Side-chain swaps in a nanobody modelled against SdhE

The starting design is a 118-residue nanobody modelled against the FAD assembly factor SdhE from Gammaproteobacteria. It sits against a helix near the target's N-terminus and the loop that follows, using its framework as well as its CDR loops.

Target sequence: MDKNQLRWRCRRGMRELDEAMLAYIDHHFDSATKPERELFVELLSLQDPTLFRLITGKDTDEHFQPLVDKITQTLQQKAAL

Starting design: QVQLVESGGGLVQAGGSLRLSCAASGSISSKMDMGWYRQAPGKQRDFLAVIFVNGSTDYADSVKGRFTISRDNAKNTAYLQMNSLKVEDTAVYYCAAYDPDKYEDFYWGQGTQVTVSS

Co-folded model of the target and the binder:
């Protein structure tokens, strides 16, 4: 799945979640390893409540947590601007 | 600036078919990727399908095999053929367009209601 396909699948209708996922695509996806890219695609398969809790720090998941941390770091950097 | 106008929505019985159209107009400097989302009352807007400028397509798993996206570049129009409709397909259907060369947000249509009755 390429970057353009992911951009369309990241639009889930929740502003903060959409911004975080799109920021990751724009800033990190091209430099990510193949396993990380595959993990990102897997992350997008989660239901919206589950994904939202991970991105906002309300829940953790050992499988996704390194990626979630990178996504939330990107969102924090964007919000500071 | 791009404007998107959806048409073709309406009331249909379960098992039936509808074809939605999305006509794009305005300042189109290049061909755009076009797609469809839907939003049921009280729910988030869900991705359904996209057709890219190069003609390739992508579909949400929930509609793959039942919905087909296509485009007519001469008319700047995208179509969504919806077959084997279910009551759970009831929603407002939104057209969206994205110019991969401009790094701007998506353009959105106003939506067309599709209602599937049992």

None of these binders has been made or assayed, and all structures and outcomes are computed. Numbering runs sequentially along each chain, not by an antibody scheme, and residues are the binder's unless marked as the target's.

Target Trp8 lies among Asp33, Tyr37, Phe47, Val50, Phe52, Ala96, Tyr98 and Phe106. Beside it, Asp58 forms a salt bridge with target Arg9, and Asp105 with target Arg11. Each candidate is built from the best design so far, and its swaps are kept only if it improves on that design.

The first candidate combines Met34→Gln in CDR1 with Asp58→Ile in CDR2, and its predicted strength of binding shrinks. Met34 only grazes target Trp8, whereas Asp58 pairs with target Arg9, as uncharged isoleucine cannot. Losing that charge is a plausible cost, but the variant has no reliable pose in which to check.

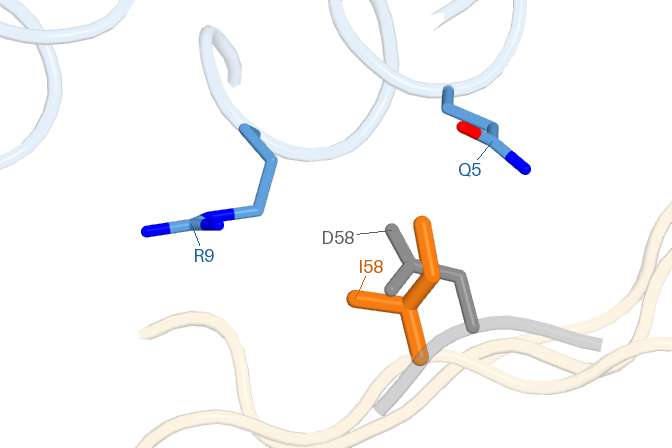
Asp58→Ile beside target Gln5 and Arg9, with the old side chain gray, the new one orange and target residues blue. Only one of the repeated predictions is pictured each time, with dashes for its possible hydrogen bonds; the text follows the consensus of the predictions, so the two can differ.

A candidate with Phe52→Ile and Asp58→Asn, both in CDR2, is predicted to associate less readily than the starting design. The Phe52 ring lies against target Asn4, Gln5 and Trp8. Isoleucine lacks that flat face, and asparagine keeps aspartate's shape without its charge. Either could matter, and the new contacts are uncertain.

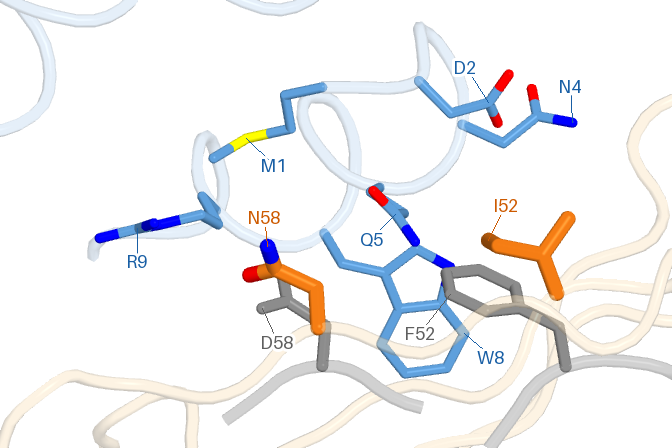
Phe52→Ile and Asp58→Asn near target Asn4, Gln5, Trp8 and Arg9.

Here is what Met34→Trp in CDR1 and Ala96→Val in CDR3 do to this binder: they lower its predicted affinity. Both enlarge side chains next to target Trp8. Crowding is possible, though the variant cannot be placed firmly enough to show it.

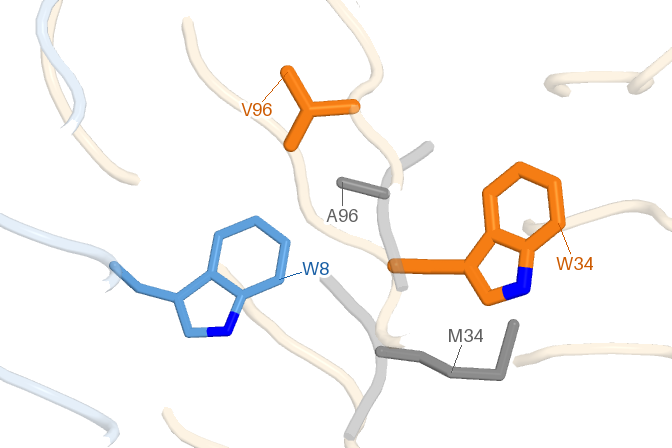
Ala96→Val and Met34→Trp around target Trp8.

With Ala96→Val and Asp105→Gly introduced in CDR3, the computed affinity falls. Glycine removes the carboxylate that pairs with target Arg11 and may loosen the loop. No dependable pose emerges, and valine's share of the loss is unknown.

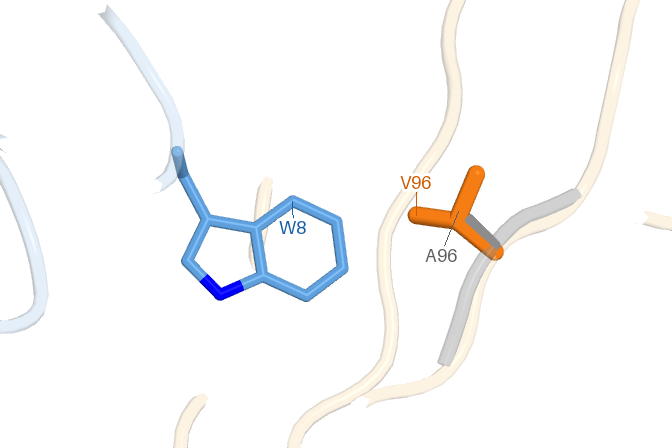
Ala96→Val beside target Trp8, with the variant laid onto the earlier design's pose.

For the Phe106→Met candidate, changed only in CDR3, the modelled strength of binding drops. Phe106 rests against target Arg7, Trp8 and Arg11, and an aromatic ring suits both tryptophan and the flat ends of arginines. Flexible methionine probably replaces it poorly, although its placement is unresolved. The starting design remains the best so far.

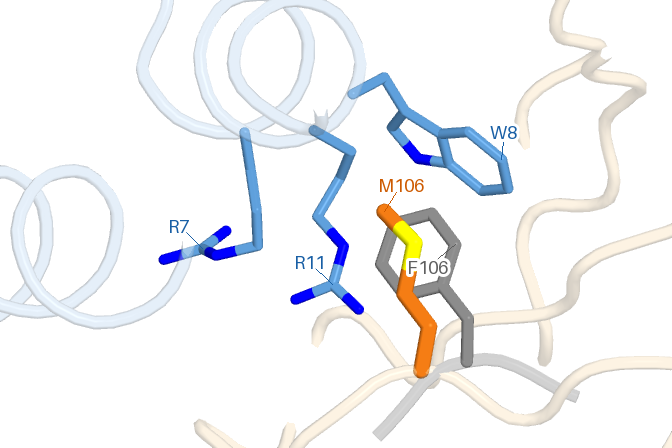
Phe106→Met with target Arg7, Trp8 and Arg11.

The candidate carrying Phe52→Tyr and Ala96→Leu is predicted to associate more readily than the starting design. Leu96 keeps alanine's contact with target Trp8 and also reaches target Arg11, while Tyr52 touches only target Trp8. Framework residues join in, with Gln44 hydrogen-bonding to target Arg12 and Arg45 meeting target Arg12 and Gly13. Meanwhile Asp105 loses its salt bridge, and Tyr98 and Phe106 leave target Arg7. Leucine may fill space that alanine leaves empty, but the swaps are not separated here. Both are carried forward.

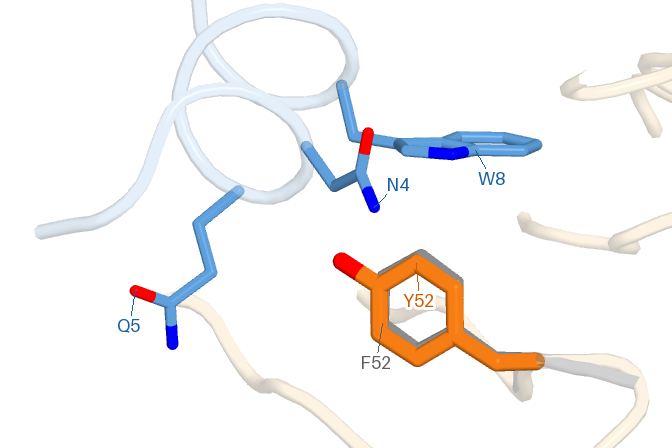
Phe52→Tyr near target Asn4, Gln5 and Trp8, with the old binder laid onto the new pose.

Together, the CDR3 swaps Leu96→Val, Tyr98→Ser and Tyr103→His lower the predicted affinity. In the best design so far, Leu96 and Tyr98 touch target Trp8, and Tyr103 lies against target Arg7 and Asp26. All the replacements are smaller, which suggests lost packing, though there is no trustworthy pose to confirm it.

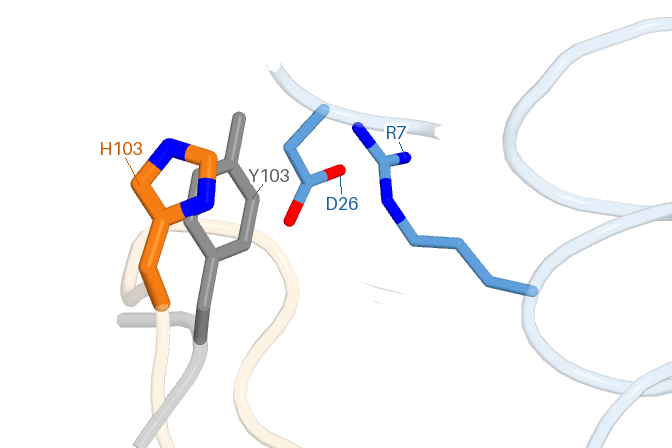
Tyr103→His near target Arg7 and Asp26, with the variant laid onto the earlier design's pose.

With Tyr59→Ile in CDR2 introduced alongside Leu96→Val and Tyr103→Trp, the computed affinity falls sharply. Tyr59 hydrogen-bonds to target Arg9 through its backbone, which isoleucine could in principle also do. The variant's pose is uncertain, and the old contacts do not explain so large a drop. Every candidate with Val96 has lost ground, though always with other swaps present.

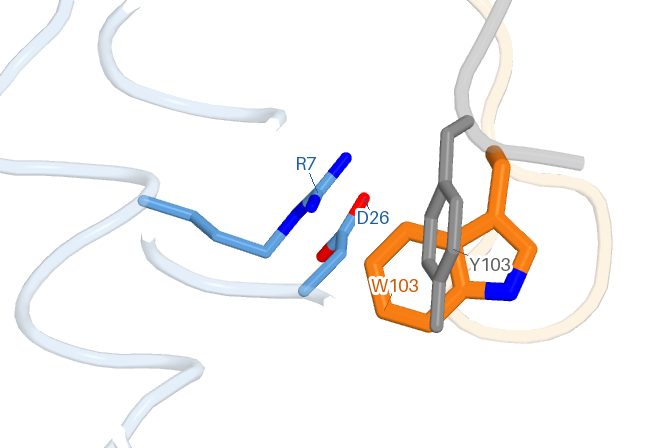
Tyr103→Trp beside target Arg7 and Asp26.

For the candidate with Asp58→Tyr and Tyr98→Asp, the predicted strength of binding grows. Asp98 still touches target Trp8 and adds a salt bridge to target Arg11, giving that arginine an acidic partner again. Tyr58 lies against target Gln5 and Arg9, but the salt bridge there and Tyr59's backbone hydrogen bond are gone. The gain at position 98 may outweigh these losses. Both swaps are carried forward.

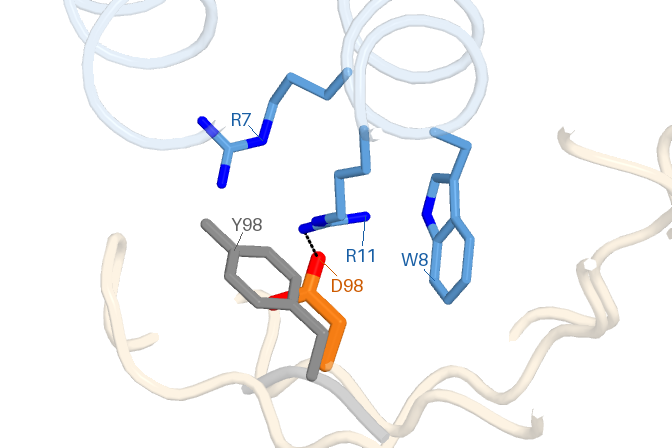
Tyr98→Asp among target Arg7, Trp8 and Arg11.

A candidate combining Met32→Tyr in CDR1, Asn54→Asp in CDR2 and Tyr103→Glu in CDR3 is expected to associate more readily than the best design so far. Positions 32 and 54 make no lasting target contact before or after. Position 103 trades a backbone hydrogen bond to target Arg7 for a hydrogen bond to target His27 and a salt bridge with target Lys78.

Nearby, Phe106 gains a backbone hydrogen bond to target Arg15, and Asp98 takes over its packing against target Arg11. CDR3 seems to settle differently, at the price of placing Glu103 and Glu104 near the like charges of target Asp26 and Glu19, respectively. The contacts point to Glu103 without isolating it, and all three swaps are kept.

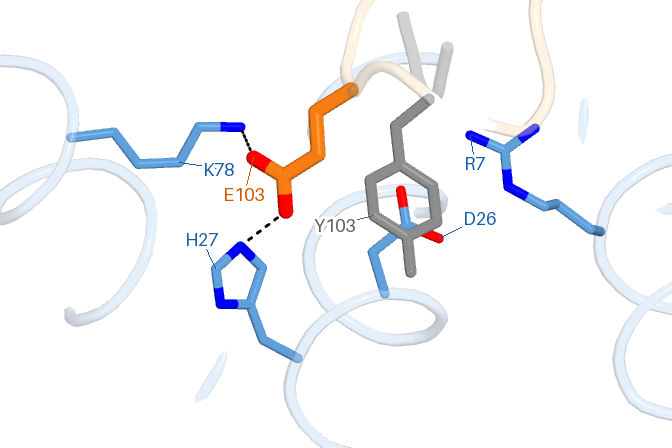
Tyr103→Glu with target Arg7, Asp26, His27 and Lys78.

Here is what the reversal Tyr58→Asp does on its own: it raises the predicted affinity. Tyrosine's packing and hydrogen bond with target Arg9 give way to a salt bridge, contact with target Gln5 remains, and Tyr59 recovers its backbone hydrogen bond. Charge pairing appears to serve better here than a ring, which also suggests that Asp98 drove the earlier joint gain. Asp58 is carried forward.

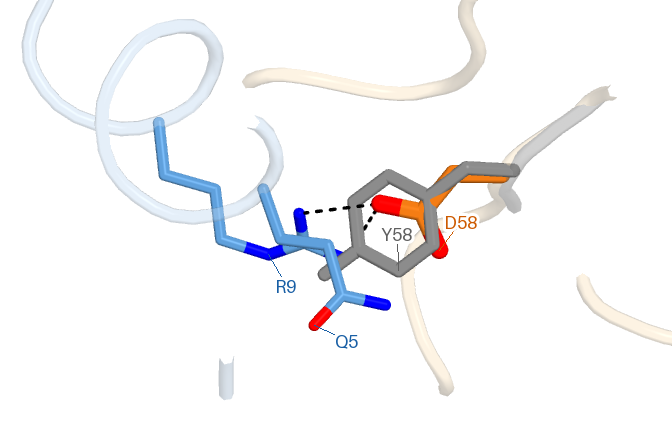
Tyr58→Asp beside target Gln5 and Arg9.

With Tyr52→Trp introduced, the modelled affinity holds about steady. Tyrosine now touches target Asn4 and Trp8, and the larger ring adds target Gln5. That extra surface apparently brings little, so Tyr52 stays.

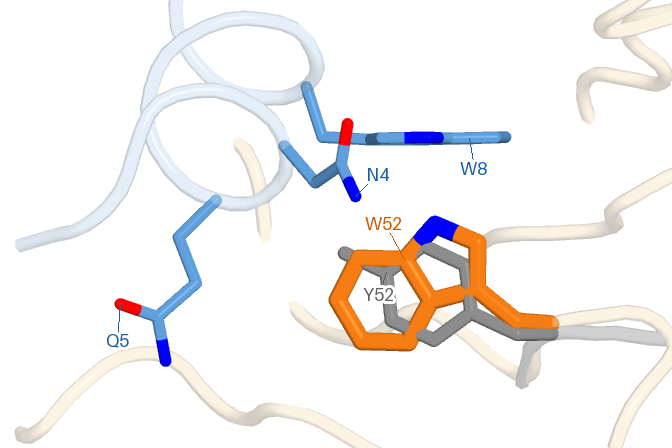
Tyr52→Trp near target Asn4, Gln5 and Trp8.

For the candidate with Tyr52→Met and Asp98→Glu, the predicted strength of binding shrinks. Met52 keeps target Trp8 but loses target Asn4. Glu98 retains the salt bridges that Asp98 now makes with target Arg7 and Arg11, yet no longer nestles against the latter. Tyr37 loses its hydrogen bond to target Arg11, and Gln44 loses contact with target Gln47 and its bond to the backbone of target Asp48, although Arg45 gains a backbone bond to target Arg12. The longer acid may preserve the charge pairing while disturbing the fit, but methionine could also contribute.

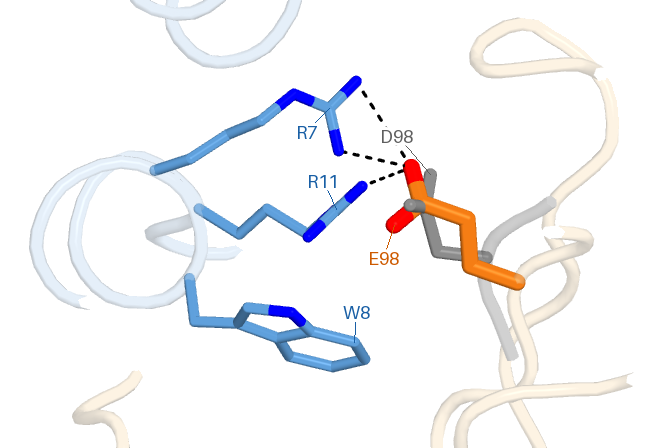
Asp98→Glu among target Arg7, Trp8 and Arg11.

The candidate carrying Leu96→Ala and Glu103→Leu is predicted to associate less readily than the best design so far. Ala96 touches target Trp8 but falls short of target Arg11. Leu103 gives up glutamate's links to target His27 and Lys78 and merely brushes target Arg7. The same Tyr37 and Gln44 contacts disappear as in the previous candidate, and new packing of Phe106 against target Trp8 and Arg11 does not seem to compensate.

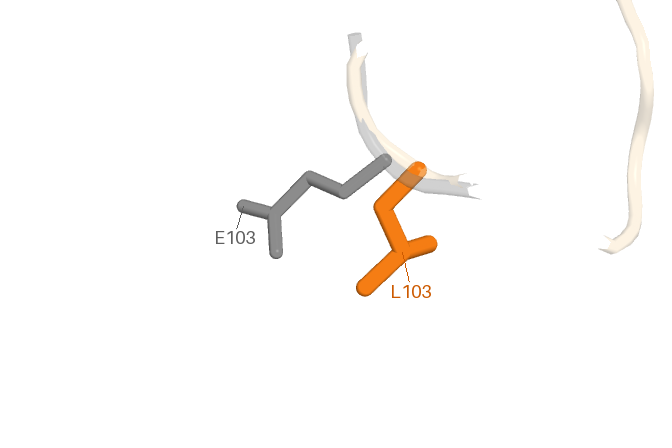
Glu103→Leu, with the old binder laid onto the new pose.

Restoring the original residues through Tyr52→Phe and Leu96→Ala lowers the computed affinity greatly. Phe52 meets target Asn4, Gln5 and Trp8, so little packing is missing there. Ala96 again fails to reach target Arg11, and Phe106 again moves in. Tyr37 loses its hydrogen bond to that arginine, and Asp98 its salt bridge with target Arg7. Leucine may support this polar network, though a role for the tyrosine hydroxyl is not excluded.

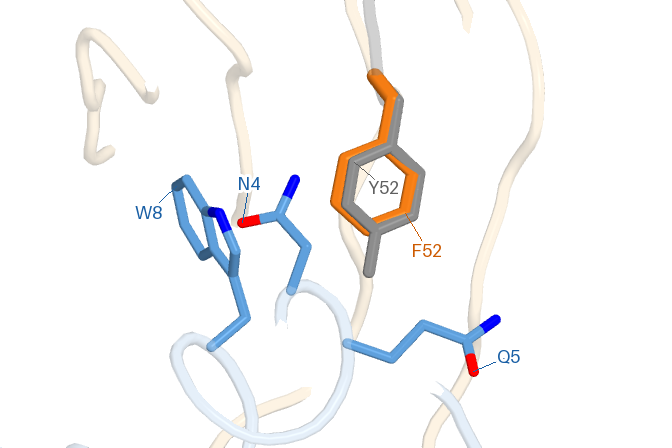
Tyr52→Phe near target Asn4, Gln5 and Trp8, with the old binder laid onto the new pose.

With Tyr52→Arg introduced, the predicted affinity is about unchanged. Arginine leaves target Asn4 and Trp8 and only skims target Gln5, while Glu103 gains contact with target Asp26. Packing at position 52 therefore seems dispensable in this design, which points toward Leu96 as the more important residue in the previous candidate. With no gain from the swap, Tyr52 stays.

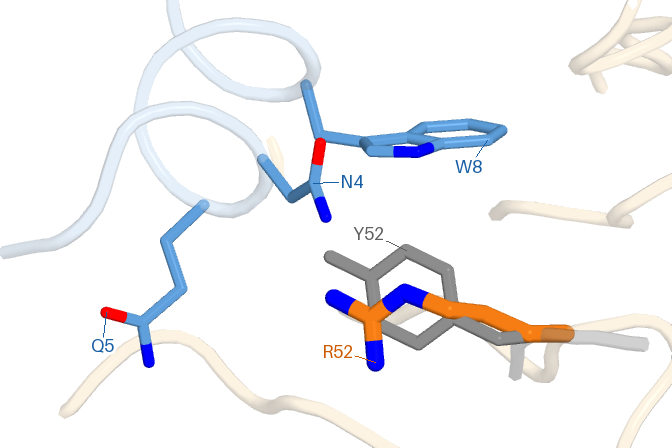
Tyr52→Arg with target Asn4, Gln5 and Trp8.

The best design overall is the one reached with Tyr58→Asp. It differs from the start by Met32→Tyr, Phe52→Tyr, Asn54→Asp, Ala96→Leu, Tyr98→Asp and Tyr103→Glu. Its interface is modelled with confidence, and it is predicted to bind far better than the starting design.

Final design: QVQLVESGGGLVQAGGSLRLSCAASGSISSKYDMGWYRQAPGKQRDFLAVIYVDGSTDYADSVKGRFTISRDNAKNTAYLQMNSLKVEDTAVYYCLADDPDKEEDFYWGQGTQVTVSS

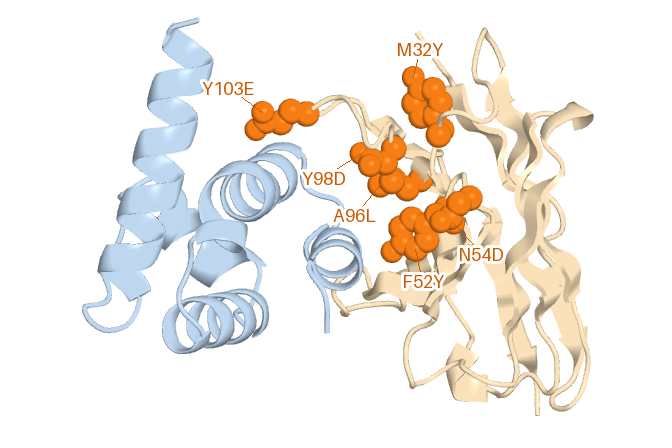
The whole final complex, with the target pale blue, the binder pale orange and the side chains that differ from the start as orange spheres.

Against this target, the predictions favor a close, largely hydrophobic fit around target Trp8, supplied by Tyr37, Phe47, Val50 and a leucine at position 96 that also reaches target Arg11. Around that core they favor short acids facing arginines: Asp58 for target Arg9, the one gain shown by a single swap, and Asp98 for target Arg7 and Arg11. On less direct evidence, they favor glutamate at position 103 for target His27 and Lys78. Framework Gln44, Arg45 and Trp108 extend the interface onto the target's loops. Position 52 is tolerant, accepting tyrosine, tryptophan or arginine about equally.

The predictions argue against removing the charge at position 58 and, at least in the starting design, against exchanging Phe106 for methionine. They also disfavor alanine or valine in place of Leu96, a longer acid at position 98 and leucine at position 103, although each of those is seen only alongside other swaps.